Side-chain swaps in a nanobody against a Dexdertvirus tail assembly chaperone

The target is a tail assembly chaperone from Dexdertvirus, or possibly one domain of it. The site is mostly helical, with some loop residues, and mixes aromatic and small nonpolar side chains with polar and charged ones.

Target sequence: MTVPYLPTTPLPELLTLVDQNTAAHVAWFYRPSLGYRPGSFIEKLIGAIANADLTNRAKLSLAFPEYVAAVTAAADYNGGLEELALIARGERR

Starting nanobody: QLQLVESGGGLVQAGGSMRLSCAASRNIELKEVGWHRQAPGKQRELVAKIVGVSTKYADSVKGRFTISRDNTKNTVYLQMNSLKVEDTAVYYCAAKDIYSNEEYWGQGTQVTVSS

A model of the two together, with the target as the first chain:
Amino acid sequence: MTVPYLPTTPLPELLTLVDQNTAAHVAWFYRPSLGYRPGSFIEKLIGAIANADLTNRAKLSLAFPEYVAAVTAAADYNGGLEELALIARGERR
Amino acid sequence: QLQLVESGGGLVQAGGSMRLSCAASRNIELKEVGWHRQAPGKQRELVAKIVGVSTKYADSVKGRFTISRDNTKNTVYLQMNSLKVEDTAVYYCAAKDIYSNEEYWGQGTQVTVSS
Repeated sequence: MTVPYLPTTPLPELLTLVDQNTAAHVAWFYRPSLGYRPGSFIEKLIGAIANADLTNRAKLSLAFPEYVAAVTAAADYNGGLEELALIARGERR
Repeated sequence: QLQLVESGGGLVQAGGSMRLSCAASRNIELKEVGWHRQAPGKQRELVAKIVGVSTKYADSVKGRFTISRDNTKNTVYLQMNSLKVEDTAVYYCAAKDIYSNEEYWGQGTQVTVSS
């Protein structure tokens, strides 16, 4: 079983799960100028993750680990949203 | 540690409009923030909430109320239009930290809608 993403995971490690599209979608969700809007399903998925308690985020991370990682980075890490924006632009490797 | 202060409440005639403000002592851009209300003798209920671009509303206020955020002022607003007597309540702002499970509440602002 994949370990749920917790606030103690170092940000660089967490971001290894996040590809360019995922970063752009989640960055857009929090600050639209930093990314681009996904399709309807992904937009609703991001909203569900952002509104979920820890138990439901853990369940969602089994199926959508990249999106849970990106939301966690944005919401719970200092500078996380800015790092997603860099990934979205292809500037972070 | 996070403090929330509501303002903008008061007396308004039915059909009127009012905007509530929730000023935060810290950055709340990335937090879930909601407005709740409690009428005399009733349970507190969620009115509206916002996280990122996602907004949700109670059915009783859809189309009449709009929640919004100004991140440069760390402030969340509730625009209330077409007010009804049943909207009379104390309105509370709340913010939630998902990982700490902490909830932060303001002291509330009274909204009274007269017929």

All structures and binding outcomes here are computed, and none comes from an experiment. Residues are numbered sequentially along each chain, not by an antibody scheme.

In the starting model, the binder's CDR1 loop meets target Tyr30, Arg31 and Leu81. CDR2 lies against target Trp28, Phe29, Ala50 and Asn51, and CDR3 reaches a target patch that includes Pro7, Leu54 and Asp76. Each mutant is built on and compared with the current lead, initially the starting nanobody.

What does I98L in CDR3 do? It leaves predicted binding about unchanged. Binder Ile98 rests on target Asp53 and Leu54, whereas leucine only grazes target Ala50, Ala52 and Arg57. The binder also loses a hydrogen bond from its Tyr99 to target Thr72, but its Asp97 no longer sits near the like charge of target Asp76, so the effects may cancel. The swap is not kept.

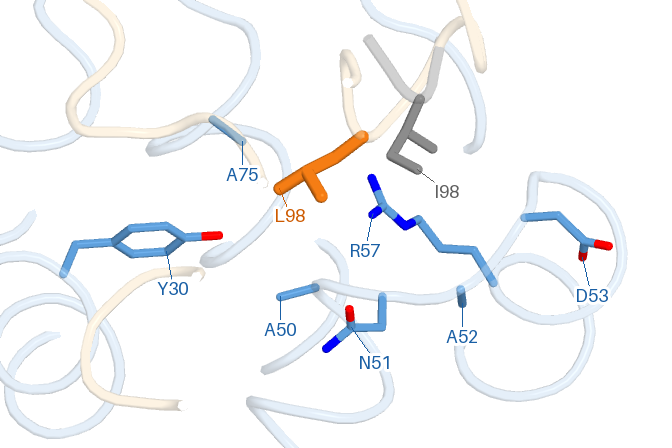
I98L is shown with the old side chain gray, the new one orange and target residues, including Ala50, Asp53 and Arg57, blue. Each close-up shows one of several predicted models, with close polar atoms joined by dashes; the text goes by what most predictions agree on, which may be fewer bonds.

How does V51F/V53R in CDR2 fare? Predicted binding is greatly reduced. In the current lead, binder Val51 touches target Ala50, while binder Val53 lies on target Trp28 and Phe29 and shares a backbone hydrogen bond with the latter. The mutant cannot be placed reliably on the target. Crowding is plausible, but neither swap can be singled out.

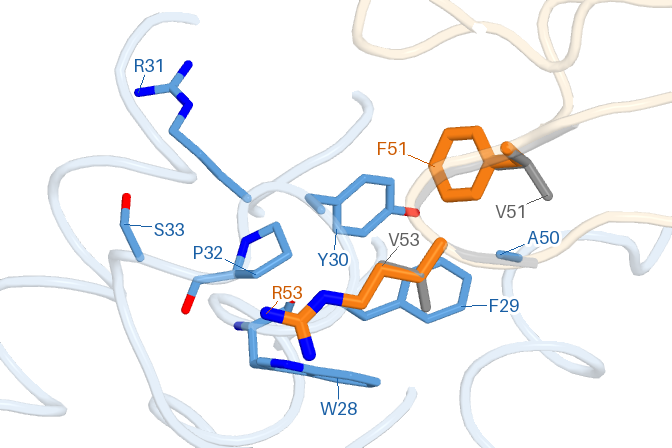
V51F/V53R is overlaid on the earlier pose, beside target Trp28, Phe29 and Ala50.

What follows from L30D in CDR1? Here predicted binding is sharply reduced. Binder Leu30 sits against target Tyr30 and Leu81, and with aspartate no dependable arrangement of the complex emerges. A charged group probably pays too much to shed its water in this largely nonpolar spot.

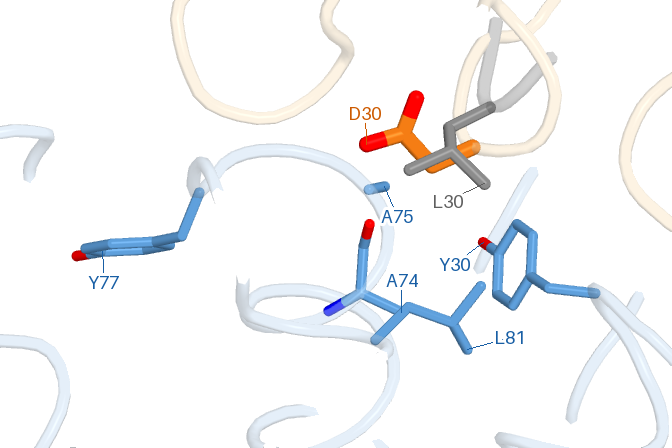
L30D appears with target Tyr30, Ala74, Ala75 and Leu81.

What is the effect of V53Y in CDR2? The swap greatly reduces predicted binding. The binder's valine fits against target Trp28 and Phe29, while the tyrosine mutant's position is uncertain. A large ring may be harder to accommodate there, though no reliable contacts confirm it.

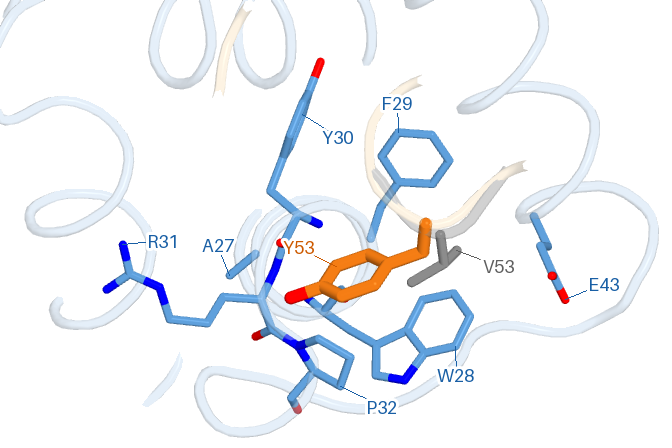
V53Y is laid onto the earlier pose, near target Trp28, Phe29 and Pro32.

How does L30D/I98T compare with the current lead? Its predicted binding is reduced. Binder Asp30 touches target Ala75 in place of Tyr30 and Leu81. Binder Thr98 gives up target Leu54 and only brushes Asp53 and its surroundings, and binder Val51 loses target Ala50. Lost nonpolar packing is a likely cause, but the contacts do not explain why the pair suffers less than L30D alone.

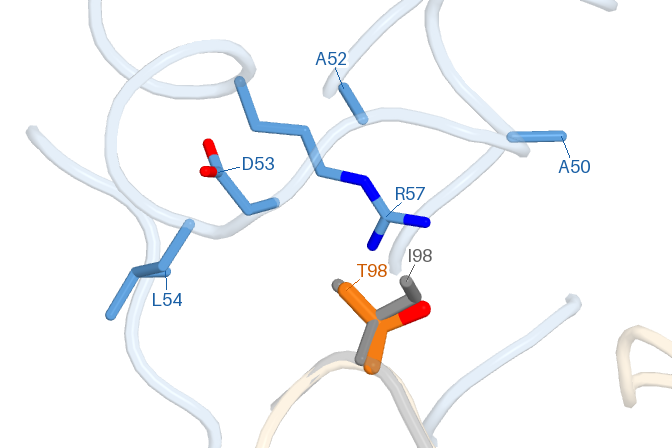
I98T is drawn among target Ala50, Asp53, Leu54 and Arg57.

What happens with L30F? Predicted binding is improved, and this mutant becomes the current lead. Phenylalanine keeps leucine's contacts with target Tyr30 and Leu81 and extends to Ala74 and Ala75. The broader nonpolar contact seems to outweigh the loss of hydrogen bonds from binder Lys49 to target Asn51 and from binder Tyr99 to target Thr72. Separation of binder Asp97 from target Asp76 may also help.

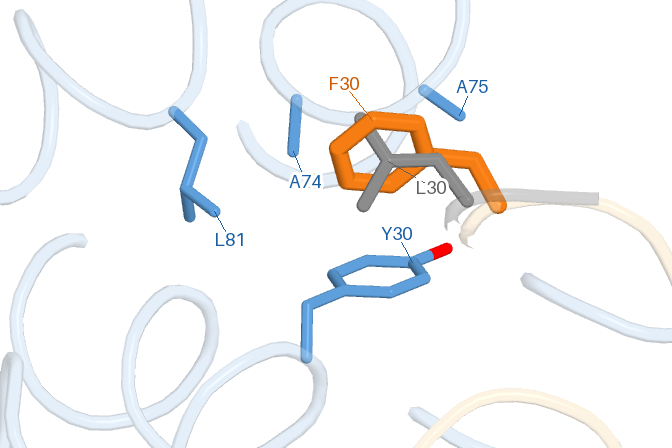
L30F is shown with target Tyr30, Ala74, Ala75 and Leu81.

Where does S54T/I98L, spanning CDR2 and CDR3, leave the design? Predicted binding is strongly reduced. Binder Thr54 touches target Phe29 just as serine does. Binder Ile98, which in the current lead rests on target Asp53 and Arg57, gives way to a leucine with only glancing contacts. Looser packing could contribute, but I98L alone is about neutral in the starting design, so the size of the loss is unexplained.

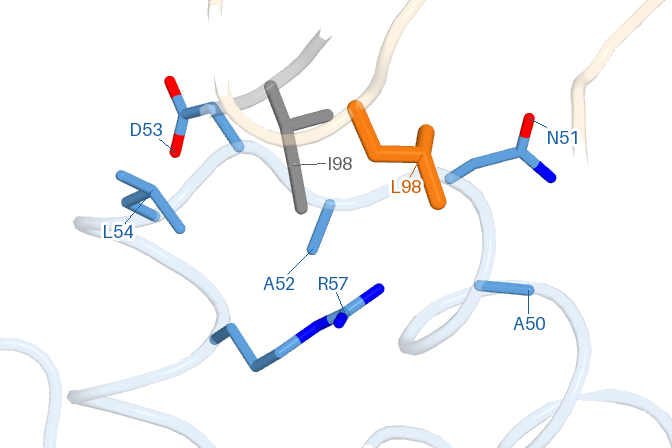
I98L appears beside target Ala50, Asp53, Leu54 and Arg57.

What comes of F30T/Y99T, in CDR1 and CDR3? The pair improves predicted binding and is carried forward. Binder Thr30 stays against target Tyr30, Ala74 and Leu81 and adds a hydrogen bond to the Ala74 backbone, which a phenylalanine side chain cannot offer. Binder Thr99 loses tyrosine's contact with target Leu54 but keeps Pro7 and the hydrogen bond that tyrosine makes to Asp76 in the preceding lead. Hydrogen bonds also form from binder Lys31 to the target Ala75 backbone and from binder Lys49 to target Asn51, although binder Asp97 again nears target Asp76. The added bonds may explain the gain, but this mutant does not separate the swaps.

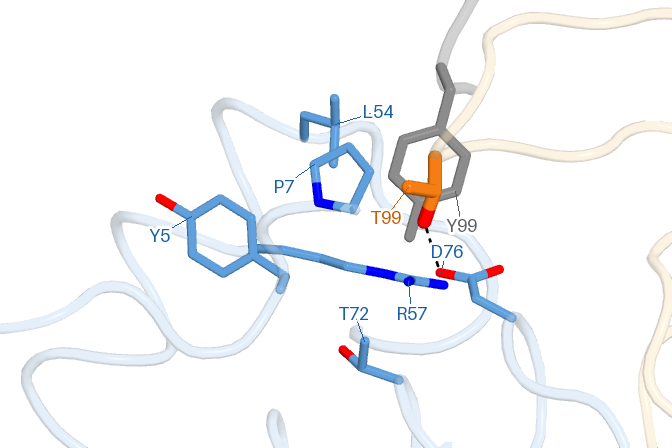
Y99T is drawn with target Pro7, Leu54, Arg57 and Asp76.

What about G52Y/T99F, in CDR2 and CDR3? Predicted binding is greatly reduced. In the current lead, binder Gly52 skims target Phe29 and Tyr30, and binder Thr99 hydrogen-bonds to target Asp76. The mutant yields no trustworthy model of the complex. There may be no room for a ring in place of glycine, and phenylalanine lacks a hydroxyl, so either swap could be responsible.

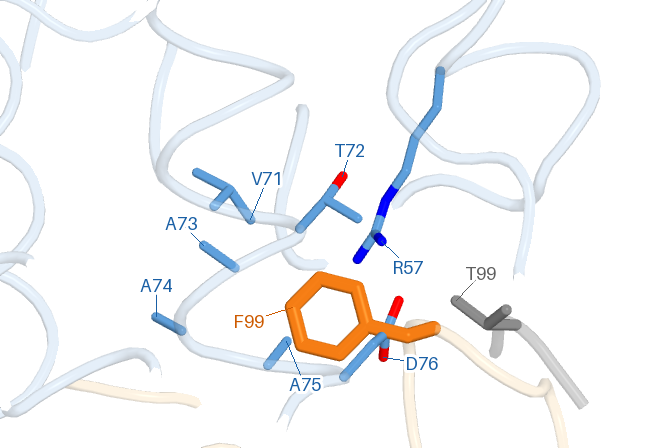
T99F is overlaid on the earlier pose, near target Arg57, Thr72 and Asp76.

How does V53Y/I98W turn out? It reduces predicted binding. Binder Tyr53 keeps valine's contacts, including the backbone bond to target Phe29, and adds target Pro32. Where binder Ile98 touches target Asp53, tryptophan spreads over target residues including Arg57, Val71 and Thr72 and hydrogen-bonds to the backbones of target Ile49 and Ala50. These richer contacts do not explain the loss, a reminder that a fuller interface need not be a better one.

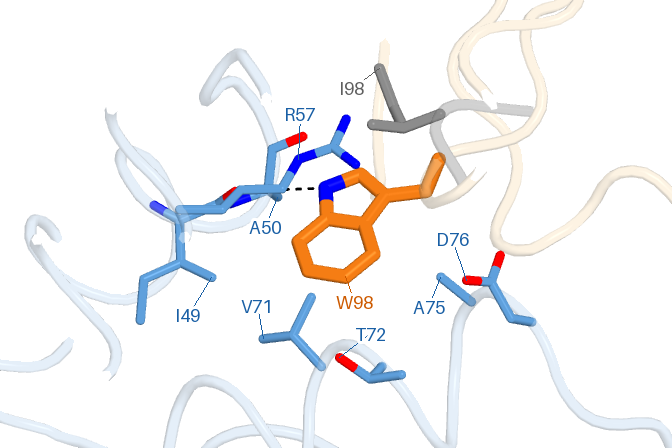
I98W is shown among target Ile49, Ala50, Arg57, Val71 and Thr72.

What does E29D/T30L do in CDR1? Predicted binding is reduced by a wide margin. Binder Asp29 preserves glutamate's salt bridge with target Arg31. Binder Leu30, however, merely grazes target Leu81, losing threonine's packing on target Tyr30 and its bond to the Ala74 backbone. That is the more visible damage, though shortening the acidic side chain may matter too.

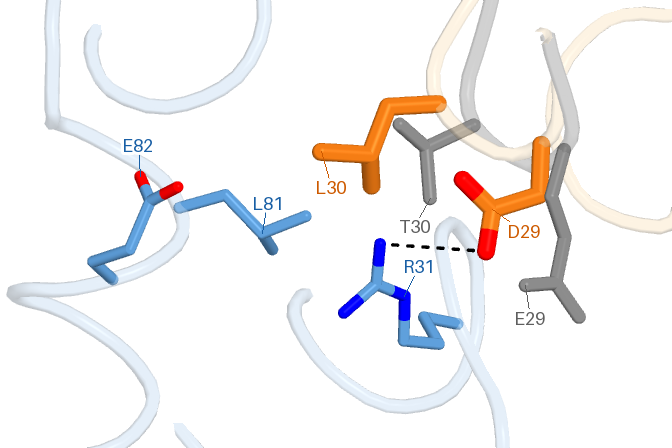
E29D/T30L is shown with the old binder laid onto the new pose, beside target Arg31, Leu81 and Glu82.

What if T30F is made alone? Predicted binding is greatly reduced. Phenylalanine lies against target Tyr30, Ala75 and Leu81, but the hydrogen bond to target Ala74 disappears, as does the one from binder Lys31 to target Ala75. This isolates binder position 30 and suggests that threonine drives the gain of F30T/Y99T, probably by combining a compact fit with bonds to the target backbone.

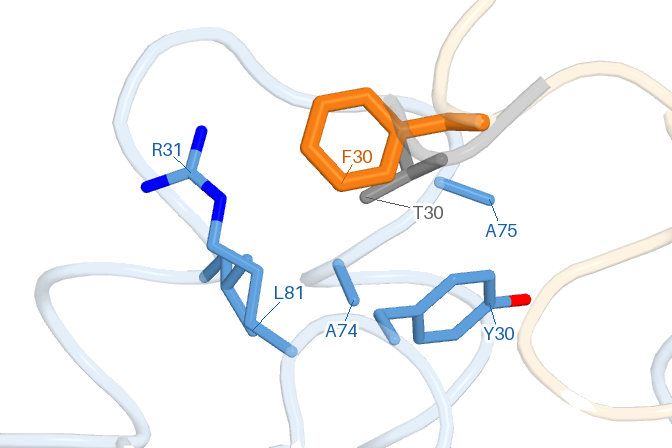
T30F appears with target Tyr30, Ala74, Ala75 and Leu81.

How does the design respond to V53P? Its predicted binding is severely reduced. Proline still touches target Phe29 but loses Trp28 and the backbone hydrogen bond, and binder Ser54 also leaves target Phe29. Proline has no backbone NH to donate, which probably accounts for the missing bond. New CDR3 backbone bonds to target Arg57 and Asp76 evidently do not compensate.

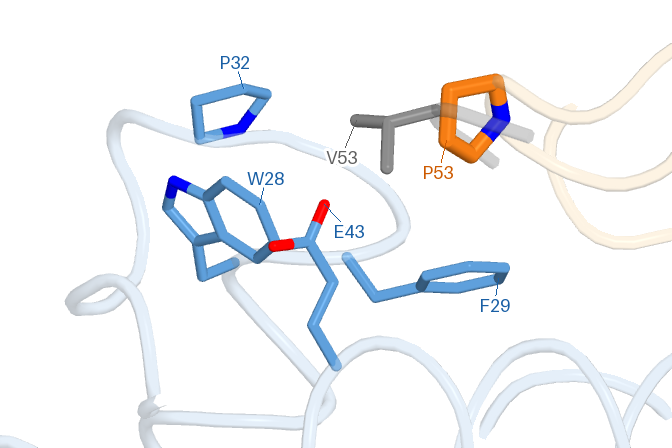
V53P is drawn beside target Trp28, Phe29, Pro32 and Glu43.

What is the result of T30N/T99F? The two swaps greatly reduce predicted binding. Binder Asn30 bonds to the backbones of both target Ala74 and Ala75 but loses Leu81, and binder Lys31 loses its own bond to target Ala75. Binder Phe99 gains target Leu54 and Thr72 while giving up the hydrogen bond to Asp76. The blame cannot be divided, but a bond to target Ala74 does not by itself secure the outcome.

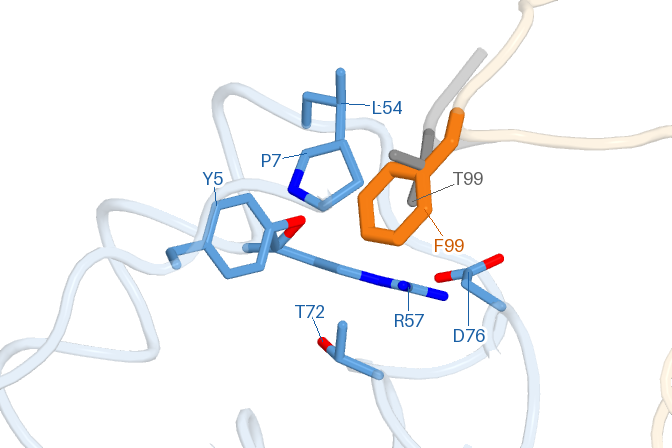
T99F is shown with target Pro7, Leu54, Thr72 and Asp76.

And T30M/K31V, both in CDR1? Predicted binding is much reduced. Binder Met30 retains target Tyr30 and Leu81 but makes no bond to Ala74. Binder Val31 has no lasting contact, whereas lysine reaches the target Ala75 backbone. Losing both polar links is a likely cause.

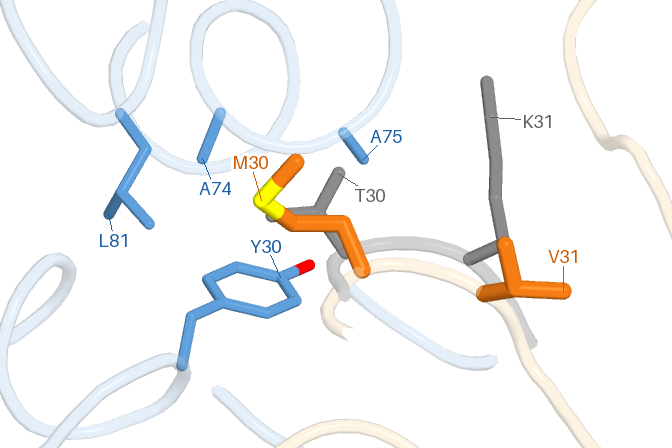
T30M/K31V appears near target Tyr30, Ala74, Ala75 and Leu81.

What does T99S do in CDR3? Predicted binding is essentially unchanged, and the current lead stays. Serine still touches target Asp76 but lacks threonine's hydrogen bond to it and the contact with target Pro7. Those interactions therefore seem to contribute little here.

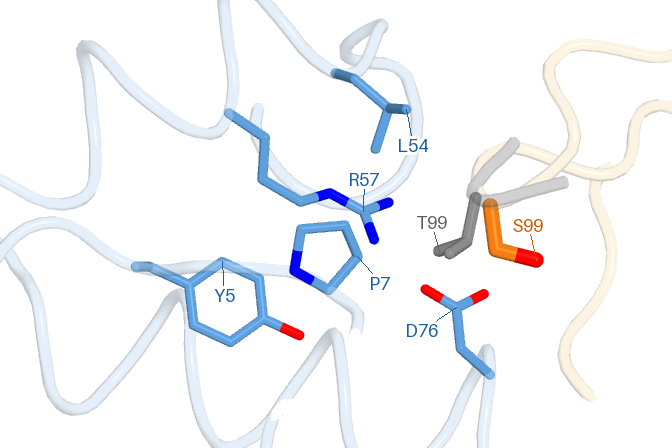
T99S is drawn with target Pro7, Leu54 and Asp76.

How does E32K/T99Y, in CDR1 and CDR3, perform? Predicted binding is improved, making this mutant the current lead. Binder Glu32 scarcely reaches target Asn51, whereas lysine lies along it and donates a hydrogen bond to its backbone. Binder Tyr99 leaves target Asp76 and covers target Tyr5, Leu6, Pro7 and Leu54, a largely nonpolar surface suited to a ring. Binder Val51 also gains target Phe29. Either swap or both may supply the benefit.

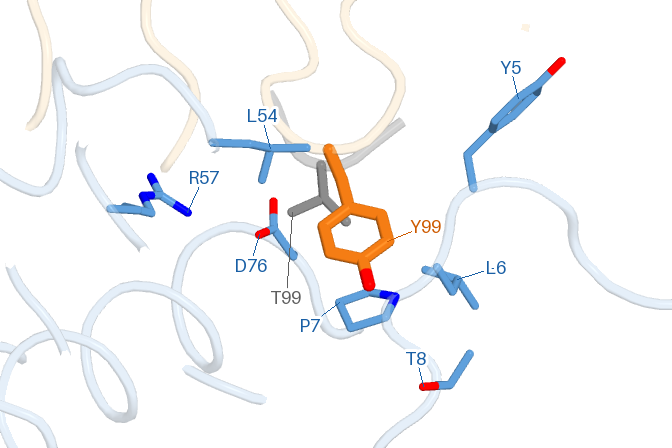
T99Y is shown beside target Tyr5, Leu6, Pro7 and Leu54.

What happens with T30Y? The swap sharply reduces predicted binding. Tyrosine touches target Ala74, Ala75 and Leu81 but loses target Tyr30 and the bond to the Ala74 backbone, and binder Lys31 loses its bond to target Ala75. As with T30F, a bulky ring appears to disturb the arrangement that threonine allows.

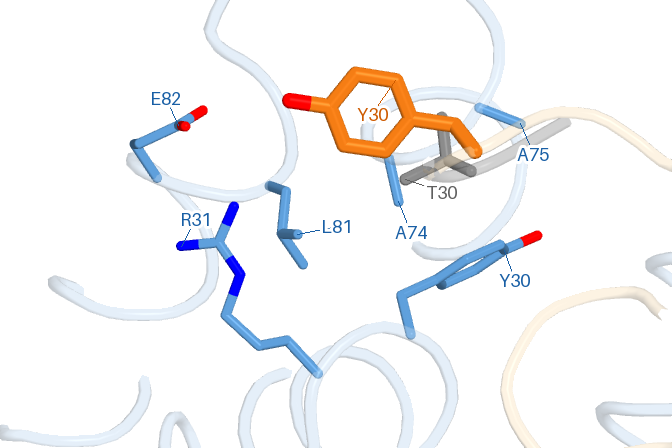
T30Y appears among target Tyr30, Ala74, Ala75 and Leu81.

The best design overall is the E32K/T99Y mutant, with a confidently modelled interface and predicted binding greatly improved over the start. Because binder position 99 returns to tyrosine, its net difference from the starting nanobody is L30T/E32K.

Final sequence: QLQLVESGGGLVQAGGSMRLSCAASRNIETKKVGWHRQAPGKQRELVAKIVGVSTKYADSVKGRFTISRDNTKNTVYLQMNSLKVEDTAVYYCAAKDIYSNEEYWGQGTQVTVSS

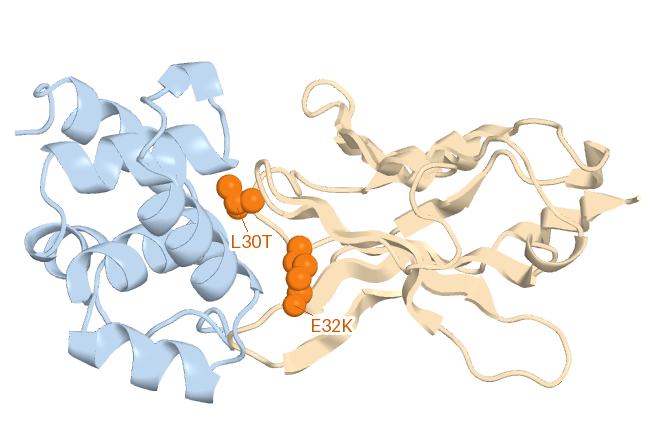
The whole final complex is shown with the target pale blue, the binder pale orange and the L30T/E32K side chains as orange spheres.

In CDR1, the predictions favor threonine at binder position 30, where it packs against target Tyr30 and Leu81 while hydrogen-bonding to the Ala74 backbone. Phenylalanine beats leucine there, but both aromatic rings tried fall well short of threonine. In the best design, binder Lys31 and Lys32 act as long hydrogen-bond donors to the target backbone at Ala75 and Asn51, and binder Glu29 pairs with target Arg31, though none of these three is tested alone.

In CDR2, the predictions favor compact, nonpolar Val53 against target Trp28 and Phe29 with its backbone bond intact, alongside the binder's small Val51, Gly52 and Ser54. In CDR3, no mutant that replaces binder Ile98 does better. Binder position 99 is more permissive, accepting small hydroxyl side chains near target Asp76 or, in the best design, tyrosine across target Tyr5, Leu6, Pro7 and Leu54.

The predictions disfavor aspartate or an aromatic ring in place of threonine at binder position 30, and proline or tyrosine at binder position 53. Judging only from paired swaps, they also argue against bulky side chains at binder positions 51 and 52 and phenylalanine at 99.